Side-chain replacements in a nanobody against a cytochrome c domain-containing protein

The target was a cytochrome c domain-containing protein from Myxococcota: MPRFPLILLFSFFLGFGGCREKPWPEGPPQSQDEQLAESVWVSRCAECHGRTGRGDGPGAAALKQKPPDFSDPEWQRIEDDDAELEAVILLGGPPLGYSPEMPANPDLAKTPAVGPLLVKKIRSLERK

The starting nanobody, numbered sequentially along its chain, was: QVQLQESGGGLVQPGGSLRLSCAASGRLSSIYSMSWFRQAPGKEREFVATARRNGDRKFYADSVQGRFTVSRDNAKNTVYLQMNSLKPEDTAVYYCAIVERTPSGTFLFYWGQGTQVTVSS

A model of the two together, with the target as the first chain:
């Protein structure tokens, strides 16, 4: 009776039910919007901000001002307006009173969930 | 629907001073920031100064730090740029800009028409 392959498939599904994975940004991205936000973080933001947001990315040394340290709880407390951070990501630094070296990302207007997800990423980097 | 009108530009000798004003009018919700940019002939428009929310945070380009002062009169929806110790390199069209937060939570960005500042002997 060829039940062996079907039993293995059931066991494999149940064994990998995914209950152990944390939601993004602490775990891997699961939705298309989260995948895009992670891609934008890695390919654009981390170059200056660092993958962990300490302002230590490989491009940061070329900047006149060091990027903010997102892991700093004091920075997180002072910069407490998520909508303002979303606007900085979209419009760049100068219109919101931030560094002119923080570039705009106007293409993210076409994917409106990504800005809020990037802010969620920034908030997750706070040192505990 | 939102209009920005700059004033106070002109011709001034090196070392002189000017005060620019920019009044925002029309249908406005909440103004998040008011800023100054400038564009010299043949160059890209560059940031000069900004005053964030109610003027409590101010930022300046390195080239103007210590010489220029930005301020806001929120009752009049007006931003000012006090320019001291002017140099020929400050010659440009100066533009006012604002960031508005609409009631829907969207941010909108507006440019003024510009005012000419010329620093020449």
């Amino acid at each position: 009776m060829p039940r062996f392959p079907l039993i293995l498939l059931f066991s494999f599904f149940l064994g990998f039910g995914g209950c152990r994975e944390k939601p993004w940004p602490e775990g891997p991205p699961q939705s298309q919007d989260e995948q895009l936000a992670e891609s934008v973080w890695v390919s654009r933001c981390a170059e200056c901000h660092g993958r962990t947001g300490r302002g230590d990315g490989p491009g940061a040394a070329a900047l006149k001002q060091k990027p903010p340290d997102f892991s700093d709880p004091e920075w997180q407390r002072i910069e407490d307006d998520d909508a303002e951070l979303e606007a900085v990501i979209l419009l760049g630094g100068p219109p919101l009173g931030y560094s002119p070296e923080m570039p705009a990302n106007p293409d993210l207007a076409k994917t409106p969930a990504v800005g809020p997800l990037l802010v969620k990423k920034i908030r997750s980097l706070e040192r505990k | 629907q939102v209009q920005l009108q700059e004033s106070g530009g002109g011709l001034v000798q090196p070392g002189g001073s000017l005060r620019l004003s920019c009044a925002a009018s029309g249908r406005l919700s909440s103004i998040y920031s008011m800023s100054w940019f400038r564009q010299a002939p043949g160059k890209e428009r560059e940031f000069v100064a900004t005053a964030r929310r109610n003027g409590d945070r101010k930022f300046y380009a390195d080239s103007v730090q210590g010489r220029f002062t930005v301020s806001r009169d929120n009752a009049k929806n007006t931003v000012y740029l006090q320019m001291n110790s002017l140099k020929p390199e400050d010659t440009a069209v100066y533009y006012c800009a604002i960031v508005e937060r609409t009631p829907s939570g969207t941010f909108l960005f507006y440019w003024g028409q510009g005012t000419q500042v010329t620093v020449s002997s």

All structures and outcomes were computed rather than measured, with each effect judged by comparing predicted interfaces.

1. With V99→N in the binder's CDR3, predicted binding weakened. Valine had rested against target P95, whereas the asparagine design could not be placed reliably on the target. A polar amide was probably a poor partner for the nonpolar proline ring, and V99 stayed.

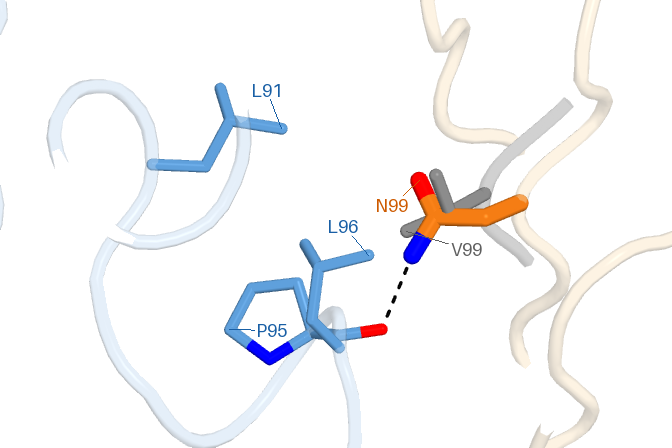
V99→N near target L91, P95 and L96, with the old side chain gray, the new one orange and target residues blue. The close-ups each come from a single predicted structure, whose polar contacts are dashed; the text follows the consensus of the predictions, so the two can differ.

2. R101→H in CDR3, set against the parent sequence, gave a tie in predicted binding. Arginine had formed a salt bridge with target D81, and histidine found no lasting partner. That bridge apparently contributed little. The replacement was not kept.

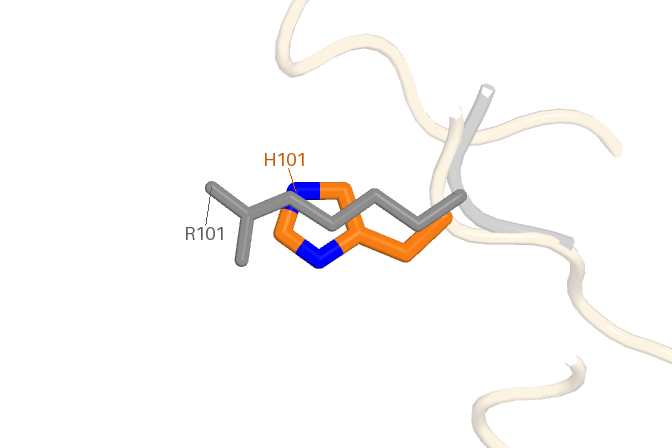
R101→H, with the old binder laid onto the new pose and no target residue close enough to draw.

3. With S33→N in CDR1 and F109→Y in CDR3, the binder was expected to bind much as before. S33 had hydrogen-bonded to the backbone of target P95, and F109 had leaned on the same proline. The new pose was uncertain, so contacts could not explain the tie. Neither replacement was retained.

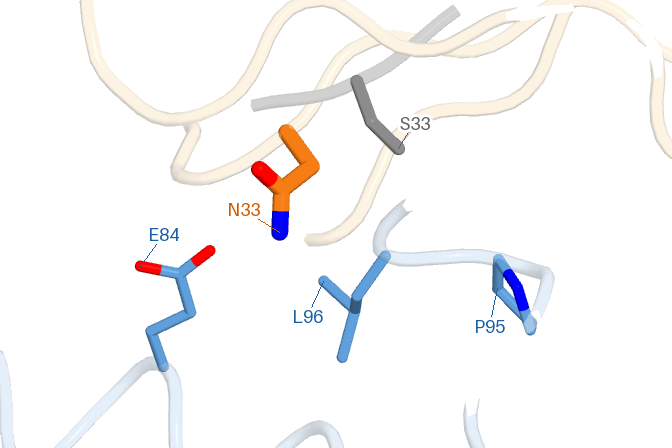
S33→N beside target E84, P95 and L96.

4. S33→D in CDR1 with R52→K in CDR2 was predicted to give a worse binder. Besides the S33 bond to target P95, the parent sequence had R52 salt-bridging target E84 and both touching and hydrogen-bonding to L96 and Y98. No dependable pose emerged. Lysine may have failed to reproduce arginine's network, or aspartate may have suited this acidic surface poorly. Both were dropped.

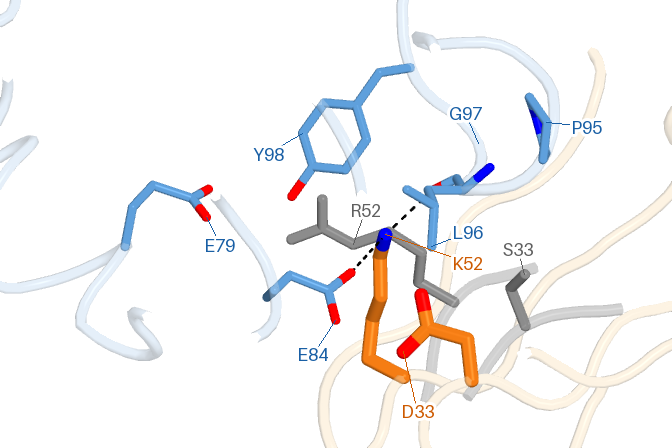
R52→K and S33→D with target E79, E84, P95, L96, G97 and Y98.

5. Relative to the parent sequence, V99→Y made the nanobody a poorer predicted binder. Valine's contact with target P95 gave way to an uncertain pose. Tyrosine can stack on proline, but there was probably too little room for its ring here, so valine remained.

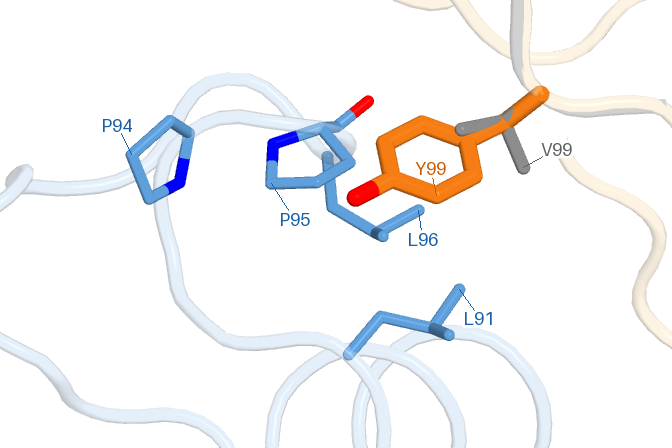
V99→Y laid onto the earlier pose, near target L91, P94, P95 and L96.

6. With F107→R in CDR3, the modelled binder held the target less well. Phenylalanine had covered target A83, A87 and L96, while the arginine design had no convincing placement. A charged group plausibly made a poor cover for that nonpolar patch. F107 stayed.

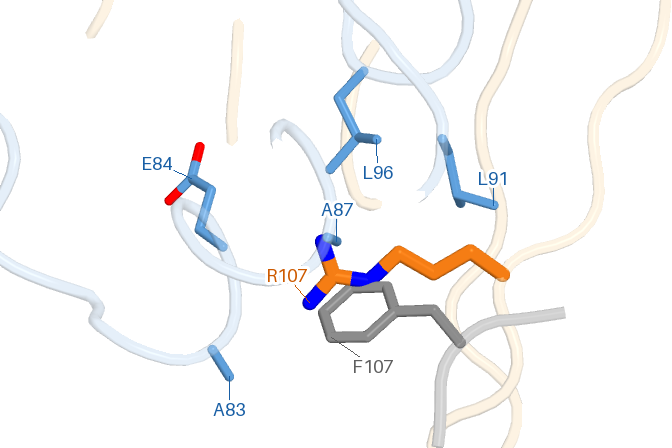
F107→R among target A83, E84, A87, L91 and L96.

7. With R101→K and F107→Y, predicted binding fell. The bridge from R101 to target D81 and the nonpolar contacts of F107 could not be followed into a reliable new pose. Since position 101 had tolerated histidine, the added tyrosine hydroxyl was the likelier cause, though it was not tested alone. The parent sequence stood.

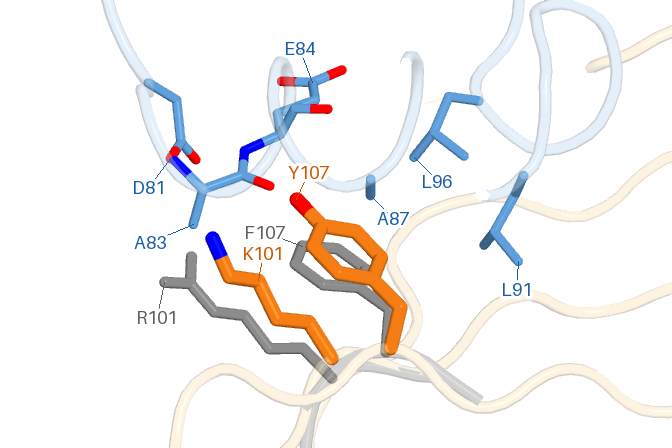
F107→Y and R101→K laid onto the earlier pose, with target D81, A83, E84, A87, L91 and L96.

8. V99→R, compared with the parent sequence, came off worse in computed binding. Valine had touched target P95, but the arginine design yielded no trustworthy complex. Together with asparagine and tyrosine, this suggested that position 99 needed something compact and nonpolar. Arginine was discarded.

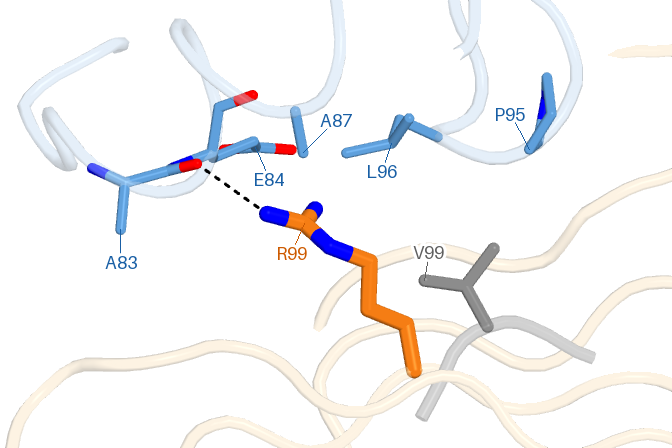
V99→R near target A83, E84, A87, P95 and L96.

9. With N54→S in CDR2, the binder was predicted to bind far more avidly. Asparagine had made no consistent contact, whereas serine sat against target D81 and its backbone hydrogen-bonded to E84. Binder R57 also gained a hydrogen bond to the backbone of target I78, and F107 reached target L91. The smaller side chain may have let the loop settle closer. This design became the parent sequence.

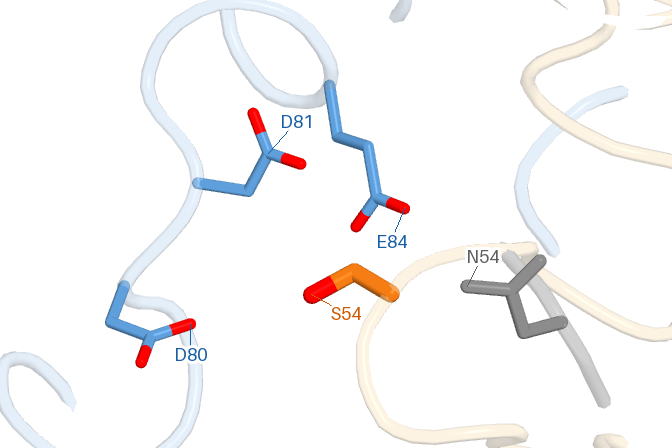
N54→S with target D80, D81 and E84, the old binder laid onto the new pose.

10. F109→L in CDR3 gave a better predicted binder. Leucine touched target L91 and P95 just as phenylalanine had, while binder V99 lost its contact with P95. The contacts alone did not explain the gain, although a smaller aliphatic group may have fitted more comfortably. L109 was carried forward.

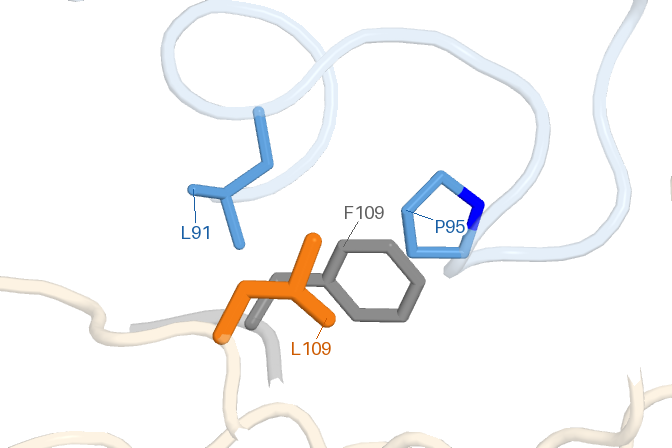
F109→L against target L91 and P95.

11. Relative to the parent sequence, R53→I in CDR2 made a roughly equivalent predicted binder. The salt bridge to target D81 disappeared, and isoleucine found no regular partner. The pose shifted, with binder Y32 gaining a hydrogen bond to target E84 and binder S35 losing one to P95. Such exchanges may have cancelled out. R53 stayed.

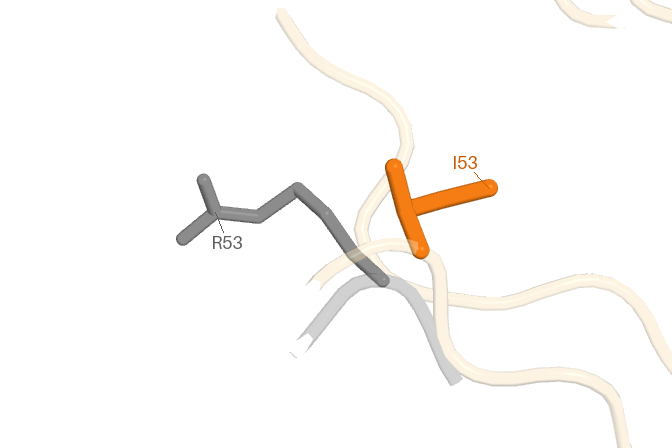
R53→I, with the old binder laid onto the new pose and no target residue within drawing distance.

12. With V99→N and F107→D in place, the modelled binder held the target far less well. V99 had touched target L91, and F107 had spanned A83, E86, A87, L90 and L91. No credible pose remained. Two nonpolar contacts had turned polar, and aspartate might also have repelled E86, but their effects could not be separated. Neither was kept.

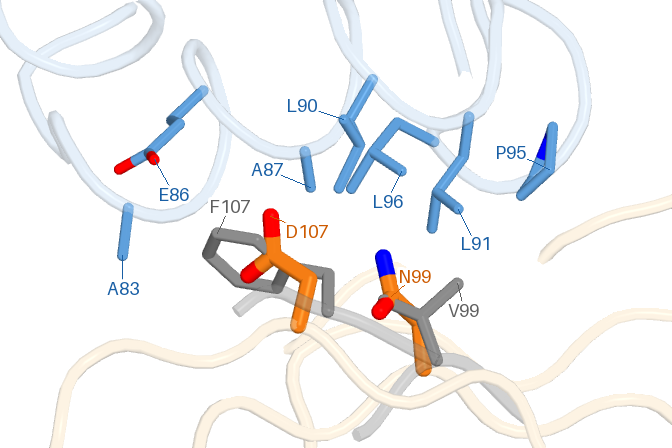
F107→D and V99→N with target A83, E86, A87, L90, L91, P95 and L96.

13. With Y32→G in CDR1, predicted binding held steady. Tyrosine had lain against target A83 and E84, and glycine made no persistent contact. Binder T50 picked up target L96, while R52 lost target Y98 and F107 lost L90. The ring seemed dispensable, but the parent sequence was unchanged.

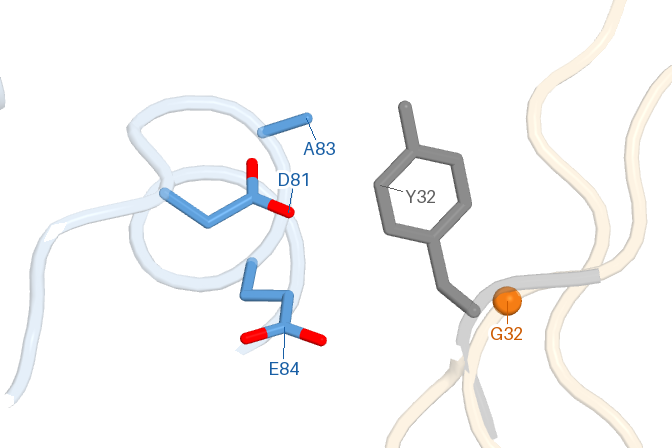
Y32→G beside target D81, A83 and E84.

14. S29→F in CDR1 with V99→A in CDR3, set against the parent sequence, had the advantage in predicted binding. Position 29 engaged the target in neither form, and alanine only grazed target L91 where valine had pressed on it. Binder T50 gained target P95 and L96, and T106 reached target A109, though some contacts with G97, Y98 and L91 were lost. A smaller residue 99 may have allowed closer seating, but neither replacement was tested alone. Both were carried forward.

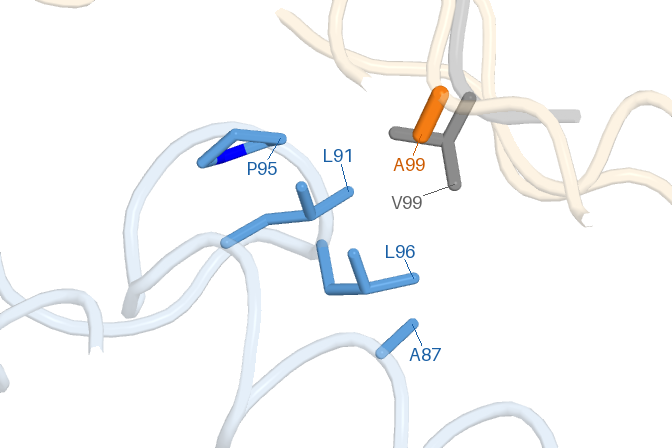
V99→A near target A87, L91, P95 and L96.

15. With Y32→L, the binder was expected to bind about as before. Leucine kept the contact with target A83 but not E84. Binder S54 regained contacts with target D81 and E84 that had lapsed, while R101 lost a salt bridge, by then made with target E86. Position 32 again looked tolerant, and tyrosine stayed.

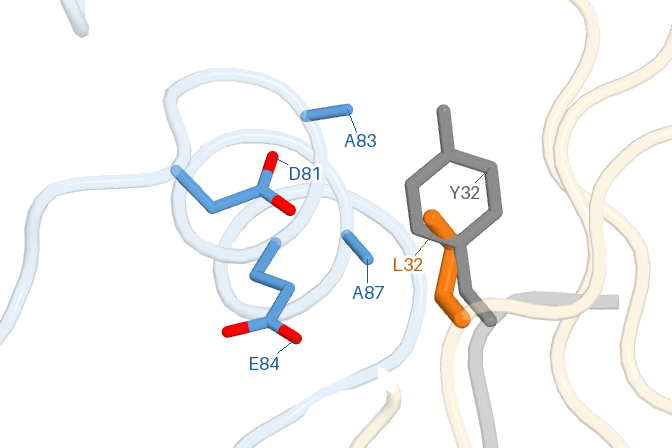
Y32→L with target D81, A83, E84 and A87.

16. S35→I in CDR1 was predicted to give a far worse binder. Serine had hydrogen-bonded to the backbone of target P95, while isoleucine merely lay against that residue. Binder F37 also lost target P94, although L109 regained L91. A branched hydrocarbon cannot supply the hydrogen bond and probably crowded the site. S35 remained.

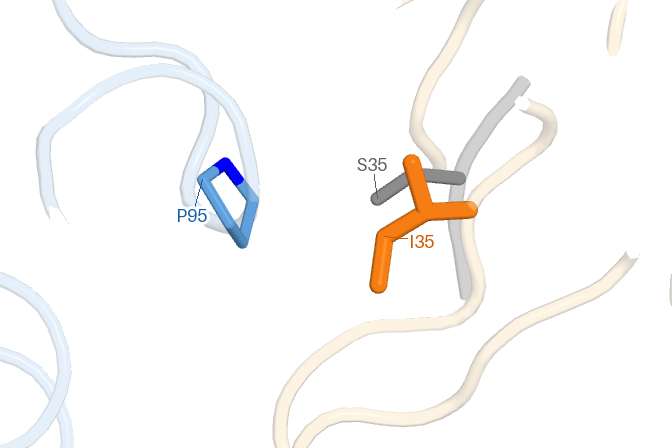
S35→I beside target P95.

17. Relative to the parent sequence, S35→R with G105→Y in CDR3 made a far poorer predicted binder. S35 had bonded to the backbone of target P95, and G105 had only brushed E86. The new design could not be positioned with confidence. Excess bulk at 35 would agree with the isoleucine result, but the tyrosine may also have contributed. Both were dropped.

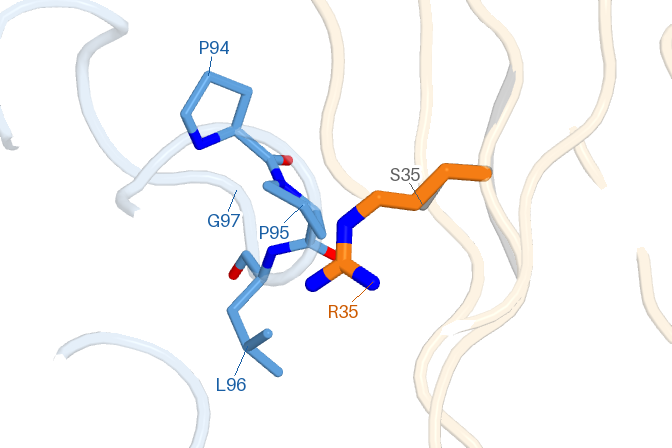
S35→R laid onto the earlier pose, with target P94, P95, L96 and G97.

Design 14 was the best overall. It carried S29→F, N54→S, V99→A and F109→L, and was predicted to bind far better than the starting nanobody, with a confidently modelled interface: QVQLQESGGGLVQPGGSLRLSCAASGRLFSIYSMSWFRQAPGKEREFVATARRSGDRKFYADSVQGRFTVSRDNAKNTVYLQMNSLKPEDTAVYYCAIAERTPSGTFLLYWGQGTQVTVSS

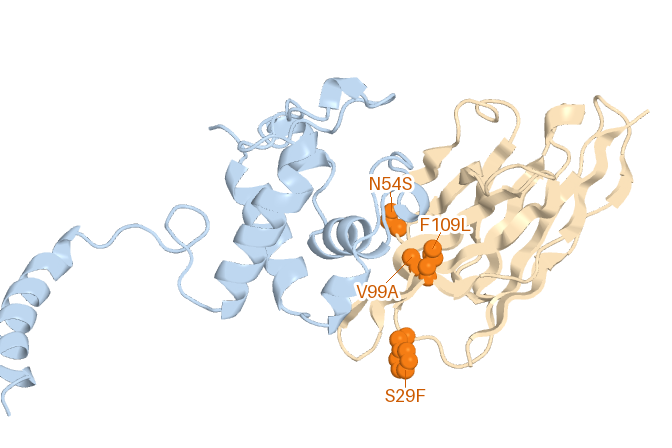
The final complex, with the target pale blue, the binder pale orange and side chains that differ from the start as orange spheres.

The predictions favored a binder that fitted closely around target P94, P95 and L96. The small hydroxyl residues S33, S35 and T50 of the binder hydrogen-bonded to the P95 backbone, while F37, F47 and L109 supplied nonpolar contacts to the prolines. Binder F107 covered the target helix from A83 to L91, and no design that replaced it held up. Binder R52, R53, R57 and R101 paired with the target's acidic E79, D81, E84 and E86. Of these, R52 had the richest network, whereas R53 and R101, like Y32, could each be replaced with little predicted effect.

The models also favored serine at binder position 54, although its direct contacts did not persist in the final complex, along with leucine at 109 and a compact nonpolar residue at 99. They argued against bulk in place of the hydroxyl at 35, large or polar groups at 99, and charge, or possibly even a hydroxyl, at 107.